The target is a DUF3105 domain-containing protein from a Chloroflexota bacterium.

Target sequence: MRILRRNSPWIAALALILLAAACGGGDKELDLSDYAYPVEKIDEIDDRNHFPTGQTYDAYNSDPPTSGPHADTFAPAGVSELAVAREVAVHNMEHAGVVVWYNCQAEPALDADACTTLRNQLSQVVLQEVAGGNEVLMTPYSLMETRIALTAWGYLDTFEEFDDARVRDFINTFECNFDPEGFC

Starting minibinder sequence: SLEYAFELLRELKESDDPEERAELIAEAKEALAPYDVNFAFRVAKYQLRKLGFTKQEAKDTTLEINA

Predicted complex (target, then binder):
């Protein structure tokens, strides 16, 4: 096997370089005609400075935020049971990720069973998308006015009722769309 | 190793035989298993895209590898 002959850490670095080079071409570019749902384009905050995790930023131009200065850490892709700070989630979006936000207490508030159902519905989609290689973070967000929000760098889609296709199509459309660090 | 995993993905692009494809998928899963799961599957999807898989093909193939 070629791996046994190539124990150099440079092989891993080369692979990362090749992956960064793969982040180009027309399929990466946004085509809103492929997204059949309402989506709001939010003006980019032209400041991507990092600050220490735990600090807050009070000048985001949407809620949840879609761009701007952010925490110097990001959350692992997948389903978070604990609320991820908005400032951390913005860093995930700078890494070409999508964030799925939910609030069971948005009016009208869900009872415990309905909230569990919503979390399970969203989690099943998110975990499948992550297993398919998409950078997606799911987090509760108790200050959000809507039940569900989907965000990527500069884009926001909000709605009330779980919609499997809408969540999947948002992820497929917007993941890896904004990639300033060449991660994709 | 990622290099070995990427070789398997290239062979997968060229394979039309269902049995060969299943074997390549199983080997790719094994080759990716030592890495952090979020990193490995994201990296696999992006490598498949580089090889000319469409967005949907790359996602579906990565799901098969992870299954």
């Amino acid at each position: 096997m070629r791996i046994l002959r190539r124990n150099s850490p440079w092989i891993a670095a080369l692979a990362l370089i090749l992956l960064a080079a793969a982040c180009g071409g027309g399929d990466k570019e946004l085509d809103l005609s492929d997204y059949a749902y309402p989506v709001e384009k939010i003006d980019e905050i032209d400041d991507r400075n990092h600050f220490p995790t735990g600090q807050t930023y009070d000048a985001y131009n949407s809620d949840p935020p879609t761009s701007g200065p952010h925490a110097d850490t990001f959350a692992p892709a997948g389903v978070s049971e604990l609320a991820v700070a908005r400032e951390v989630a913005v860093h995930n979006m700078e890494h070409a990720g999508v964030v799925v936000w939910y609030n069971c207490q948005a009016e009208p508030a869900l009872d415990a069973d309905a909230c569990t159902t919503l979390r399970n519905q969203l989690s099943q989609v998110v975990l499948q998308e992550v297993a398919g290689g998409n950078e997606v973070l799911m987090t509760p967000y108790s200050l959000m006015e809507t039940r569900i929000a989907l965000t990527a760098w500069g884009y926001l889609d909000t709605f009330e009722e779980f919609d499997d296709a809408r969540v999947r199509d948002f992820i497929n459309t917007f993941e890896c769309n904004f990639d300033p660090e060449g991660f994709c | 190793s990622l290099e070995y995993a990427f070789e398997l993905l290239r062979e997968l692009k060229e394979s039309d035989d269902p049995e060969e494809r299943a074997e390549l998928i199983a080997e790719a899963k094994e080759a990716l298993a030592p890495y952090d799961v979020n990193f490995a599957f994201r990296v696999a999807k992006y490598q498949l895209r580089k090889l000319g898989f469409t967005k949907q093909e790359a996602k579906d193939t990565t799901l098969e590898i992870n299954a």

All structures here are computed, and each effect on binding is a prediction drawn from the modelled interface rather than a measurement.

## Design 1: position 58

Q: What does A58->E do in the binder's fourth helix?

A: It is predicted to be strongly deleterious. A58 has no lasting contact with the target, and the glutamate variant cannot be placed reliably, so contacts do not explain the loss. A larger, charged side chain may disturb the binder's own packing. The parent sequence keeps A58.

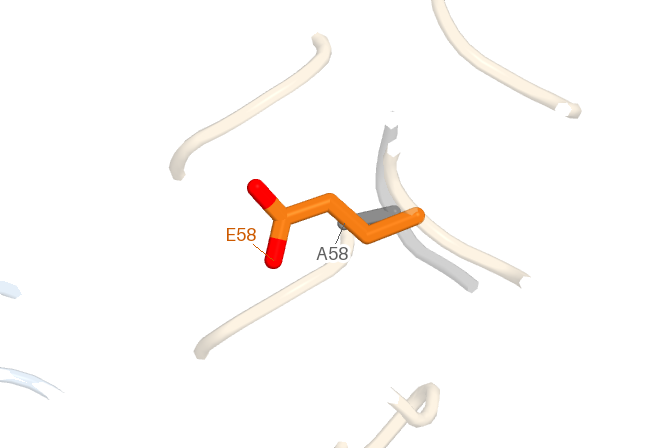
A58->E laid onto the parent's pose, with the old side chain gray and the new one orange; target residues, blue in these close-ups, are too distant to be drawn here. Throughout, dashed lines are the polar contacts of just the one model drawn; the text follows the consensus of the predictions, so the two can differ.

## Design 2: position 6

Q: How does F6->L, in the first helix, fare?

A: It comes out far behind in the prediction. F6 does not steadily engage the target, yet with leucine no dependable binding arrangement emerges. The interface offers no explanation, though the aromatic ring could help hold the binder's helices together. F6 stays.

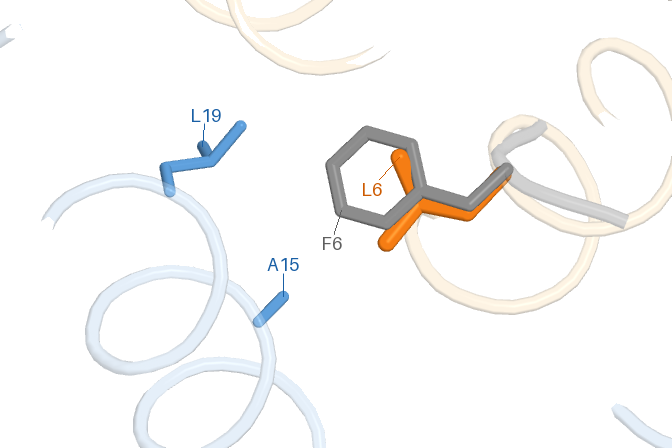
F6->L overlaid on the parent's pose, with target A15 and L19.

## Design 3: helices 1 and 3

Q: What follows from Y4->K + F6->K + E7->R + R42->K?

A: The design is expected to be a much weaker binder. In the parent, Y4 rests against target I3, while F6 and E7 make no regular contact. The binder's R42 hydrogen-bonds to the backbone of target H95, lies against E135 and F183, and forms salt bridges with E135 and E175.

Lysine keeps that charge but offers fewer hydrogen-bonding groups, and the first helix becomes considerably more positive. With the variant's position uncertain, no single replacement can be blamed. None is kept.

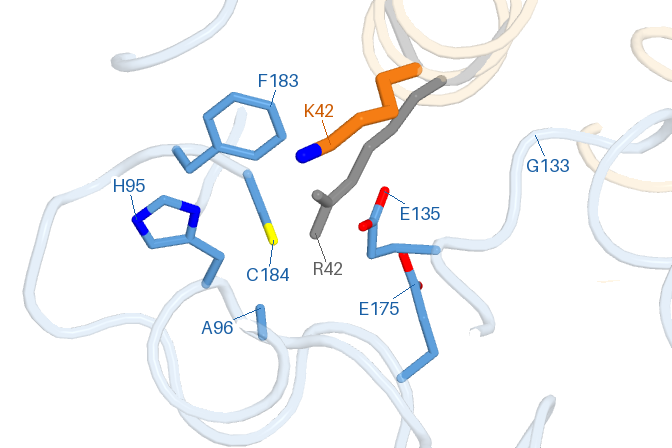
R42->K overlaid on the parent's pose, among target residues including H95, E135, E175 and F183.

## Design 4: position 38

Q: What is the effect of N38->K in the third helix?

A: The predicted effect is negative. The binder's N38 sits against A77, in a target loop, and hydrogen-bonds to its backbone. The lysine variant finds no clear placement, perhaps because a long, charged side chain fits poorly so close to that loop. The parent sequence is unchanged.

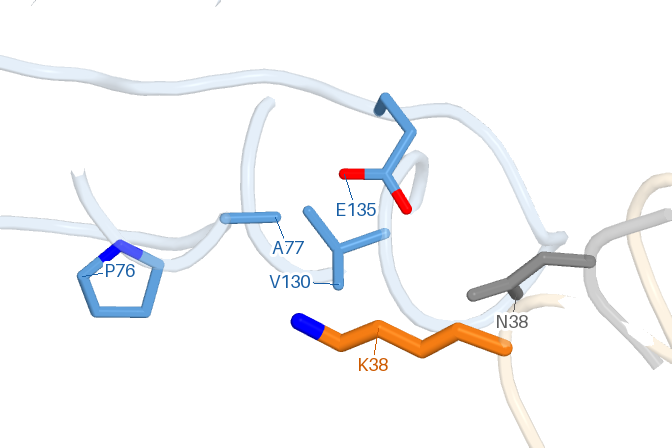
N38->K with target P76, A77, V130 and E135.

## Design 5: helices 3 and 4

Q: How does V43->M + Y46->F + K50->R + K59->Q compare with the parent?

A: It is predicted to bind far more weakly. The binder's Y46 hydrogen-bonds to target E175 and lies against E175, C176 and C184. Its K59 makes a salt bridge with target E129 and also meets G132. K50 only grazes target A22, and V43 has no stable contact.

Phenylalanine lacks the hydroxyl for that hydrogen bond, and glutamine lacks the charge for the salt bridge. Either could matter, but the new complex is too uncertain to show which. The set is dropped.

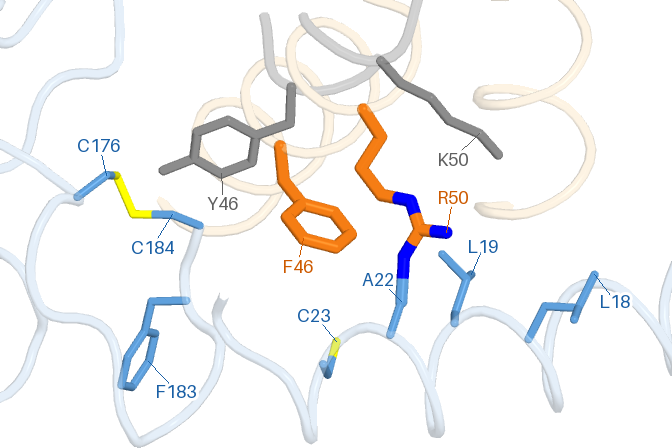
Y46->F and K50->R with nearby target residues, including A22, C176, F183 and C184.

## Design 6: position 62

Q: What happens with T62->W in the fourth helix?

A: The prediction puts it far behind the parent. The binder's T62 lies against target G132, and with tryptophan the model settles on no trustworthy arrangement. Glycine lets a helix approach the target's backbone closely, so there is probably little room for so large a ring. T62 is retained.

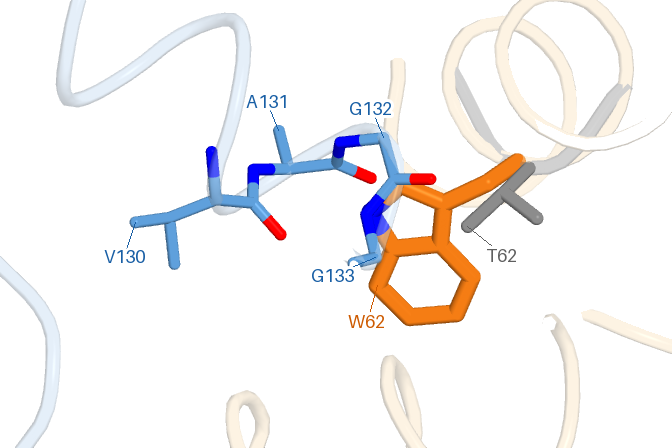
T62->W overlaid on the parent's pose, beside target V130, A131, G132 and G133.

## Design 7: position 41

Q: How does the third helix respond to F41->D?

A: The predicted effect is strongly negative. The binder's F41 brushes target V130, A131 and G133, and the aspartate variant has no well-defined place on the target. These uncharged residues offer little to compensate a carboxylate shielded from water, which may account for the loss. The replacement is discarded.

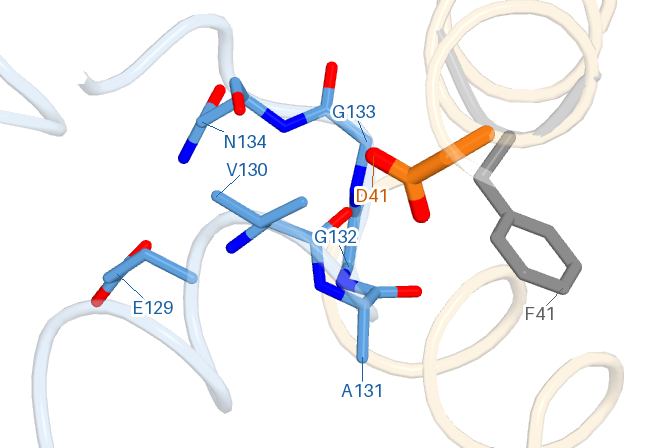
F41->D overlaid on the parent's pose, with the target stretch from E129 to N134.

## Design 8: helices 3 and 4

Q: What comes of N38->Q + R42->P + Y46->I + N66->T?

A: A much weaker binder is expected. The replacements alter the binder side chains that reach target A77 (N38), H95, E135 and E175 (R42), and E175, C176 and C184 (Y46). N66 only skims target A131.

No reliable complex is obtained. Proline is a plausible cause, since it removes arginine's salt bridges and tends to break a helix, but it is not tested alone. The parent sequence stands.

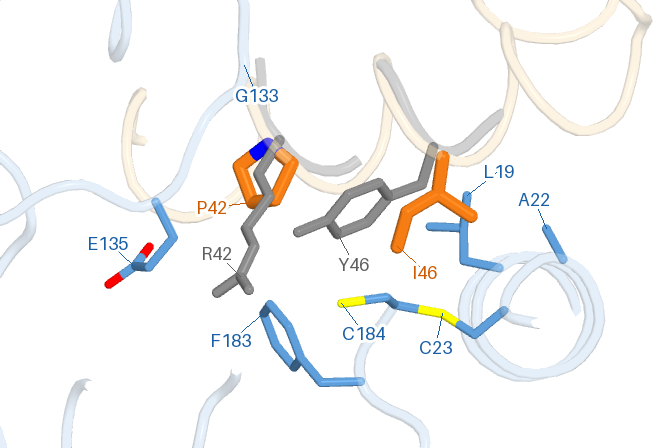
R42->P and Y46->I overlaid on the parent's pose, near target residues including E135, F183 and C184.

## Design 9: position 46

Q: What does Y46->N do in the third helix?

A: It is predicted to bind far more tightly. The tyrosine's hydrogen bond to target E175 and its packing with E175 and C176 disappear. Asparagine instead hydrogen-bonds to the backbone of target F183 and stays against C184.

The whole binder shifts. Its R42 gains contact with target G133 but loses both the E135 salt bridge and its contact with F183. Binder K45 now rests on target N134, and K55 on N172. A short polar side chain may let the helix seat better while bonding to the backbone at the target's C-terminus. This design becomes the parent sequence.

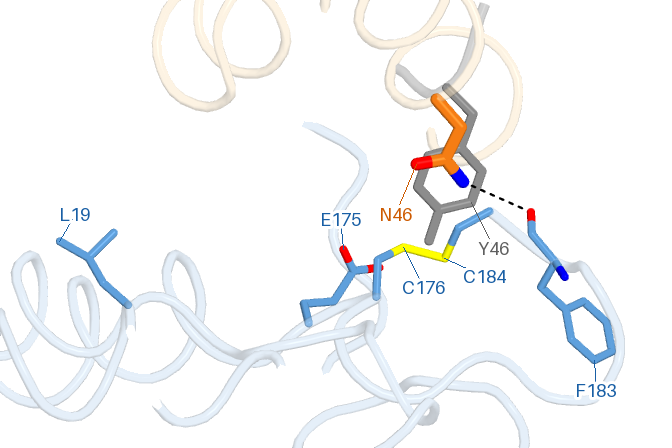
Y46->N with target L19, E175, C176, F183 and C184.

## Design 10: helices 3 and 4

Q: How does N38->A + F41->L + R42->F + N66->A fare?

A: It comes out ahead in the prediction. At binder position 42, arginine gives up hydrogen bonds to the backbone of target H95 and A96 and its salt bridge with E175. Phenylalanine nestles against target E135, C176, F183 and C184. Binder L41 sits firmly on target A131, which F41 only grazed.

The binder's N38 and N66 lose their hydrogen bonds to the backbone of target A77 and A131, respectively. A38 lightly touches A77 and V130, while A66 rests on A131. Binder K55 and K59 also lose packing with target N172 and E129.

Better nonpolar packing seems to outweigh the lost polar bonds, though no replacement can be credited individually. All are carried into the new parent sequence.

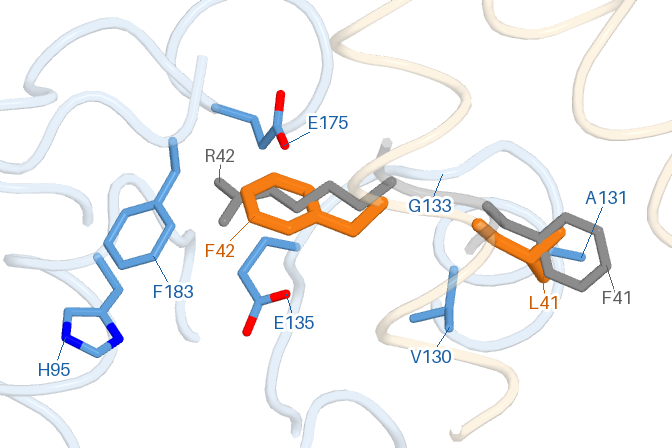
R42->F and F41->L among target residues including H95, A131, E135, E175 and F183.

## Design 11: helices 3 and 4

Q: What is the result of A38->E + F42->Y + K45->R + T62->N?

A: The combination is predicted to be highly deleterious. In the parent, F42 fills the patch around target C176, F183 and C184, and K45 hydrogen-bonds to target N134 and pairs with E175. A38 lies near target A77, and T62 against G132.

The variant cannot be positioned with any certainty. A charge at 38 or an added hydroxyl at 42 could suit these surroundings poorly, but the effects cannot be separated. Nothing is carried forward.

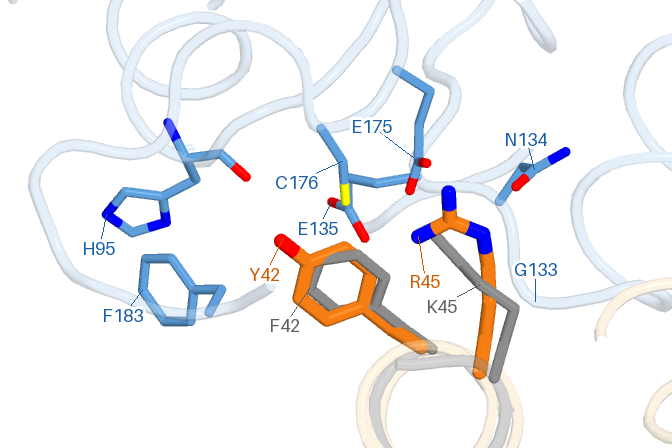
F42->Y and K45->R overlaid on the parent's pose, with target residues including N134, E135, E175 and F183.

## Design 12: position 46

Q: How does N46->L compare with the parent?

A: It is predicted to bind more weakly. Leucine lies against target F183 and C184 but cannot make asparagine's hydrogen bond to the F183 backbone. Meanwhile, the binder's F42 loses contact with both of those residues.

Leucine appears to compete with its neighbor for the same surface. Together with the tyrosine result, this suggests that position 46 is best served by a side chain both compact and polar. N46 stays.

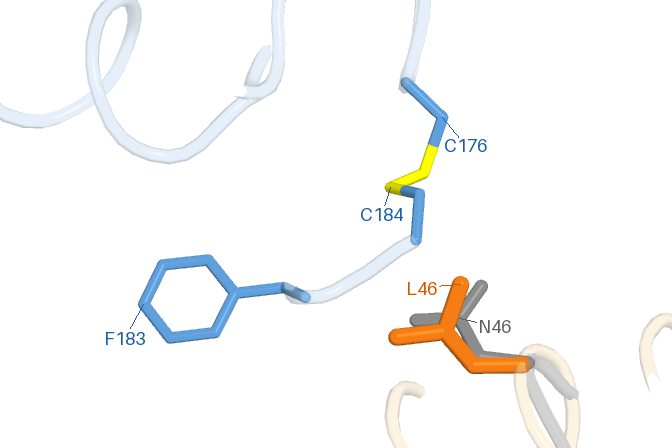
N46->L, with the parent laid onto the new pose, beside target C176, F183 and C184.

## Design 13: helices 3 and 4

Q: What does L41->T + K45->R + R49->E + K59->R do?

A: It falls far behind in the prediction. Many contacts nevertheless survive. Binder T41 still meets target A131 and adds a hydrogen bond to the V130 backbone. R45 keeps the bonds to target N134 and E175 and adds one to the G133 backbone. Position 49 has no steady partner before or after. R59 preserves the salt bridge with target E129 but comes near the like-charged R168.

Elsewhere, binder A38 settles against target A77, but N46 and K55 lose their hydrogen bonds to the backbone of target F183 and N172, and A66 leaves A131. Those losses and the charge repulsion may outweigh the added bonds. The parent is retained.

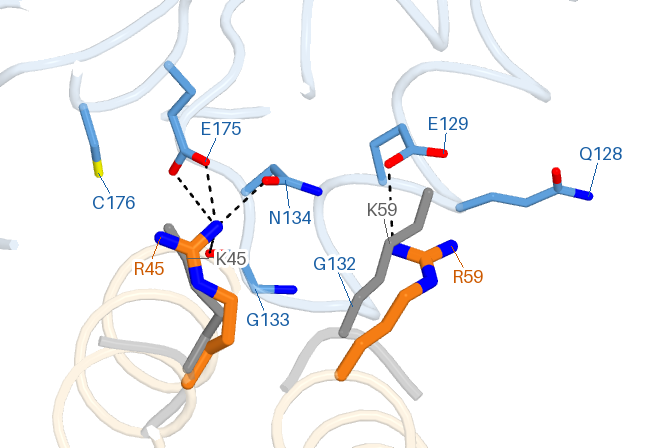
K45->R and K59->R with target residues including E129, G133, N134 and E175.

## Design 14: helices 3 and 4

Q: What follows from K45->W + N46->A + K59->P + L63->R?

A: This design is expected to be a far weaker binder. It removes the side chains that form salt bridges with target E175 (K45) and E129 (K59), and the one that bonds to the F183 backbone (N46). It also puts a charge where L63 covers target A131 and G132, and a proline inside the fourth helix. Any of these could explain why no credible complex emerges. The replacements are not kept.

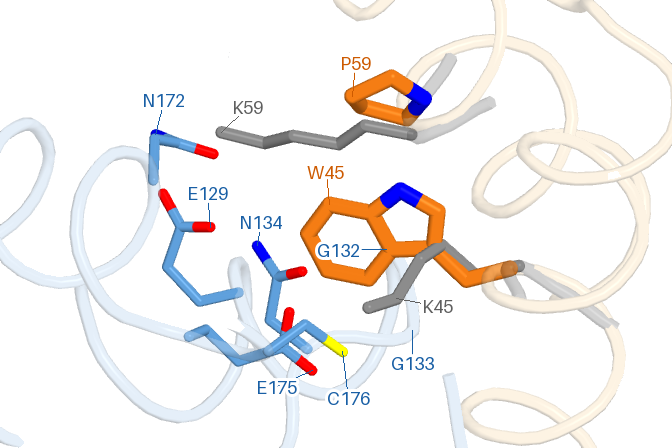
K45->W and K59->P overlaid on the parent's pose, with target residues including E129, G132, N134 and E175.

## Design 15: position 64

Q: What is the effect of E64->Q in the fourth helix?

A: It is predicted to be essentially neutral. Neither glutamate nor glutamine makes a lasting contact with the target, so this charge probably matters little to the interface. The parent sequence keeps E64.

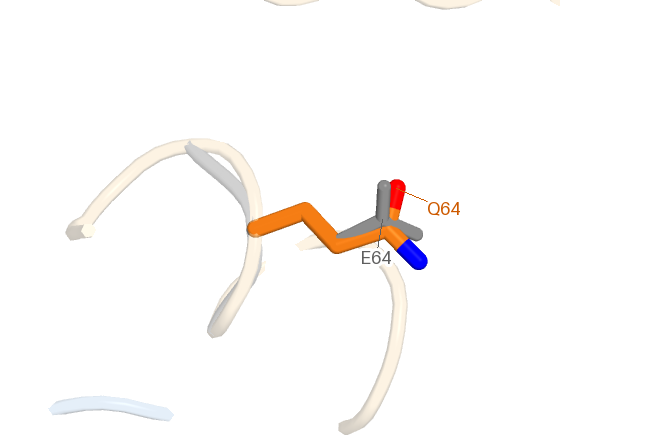
E64->Q, with the parent laid onto the new pose and no target residue near enough to be drawn.

## What the target wants

The best overall is design 10, carrying N38->A + F41->L + R42->F + Y46->N + N66->A. It is predicted to bind far more tightly than the starting design, with a confidently modelled interface.

Final sequence: SLEYAFELLRELKESDDPEERAELIAEAKEALAPYDVAFALFVAKNQLRKLGFTKQEAKDTTLEIAA

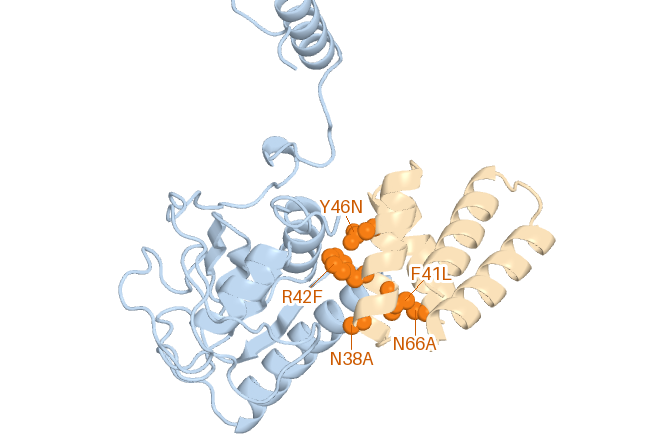
The whole final complex, with the target pale blue, the binder pale orange and side chains that differ from the start as orange spheres.

The predictions favor an interface carried by the binder's third and fourth helices. The clearest preference is at position 46, where a compact polar side chain, asparagine, bonds to the backbone of target F183 and does better than tyrosine or leucine.

Beside it, the favored design has an aromatic F42 against target E135, C176, F183 and C184. Small or medium, uncharged side chains (L41, T62, L63 and A66) cover target A131 and G132. Lysines supply polar anchors: K45 to target N134 and E175, K59 to E129, and K55 to the N172 backbone. Support for these choices comes largely from modelled contacts and combined replacements.

The predictions argue against lysine at binder position 38, aspartate at 41 and tryptophan at 62. They also disfavor F6->L and A58->E, although neither position steadily touches the target. Prolines within the binding helices and a bulkier positive side chain near target R168 are further risks, though each appears only alongside other changes.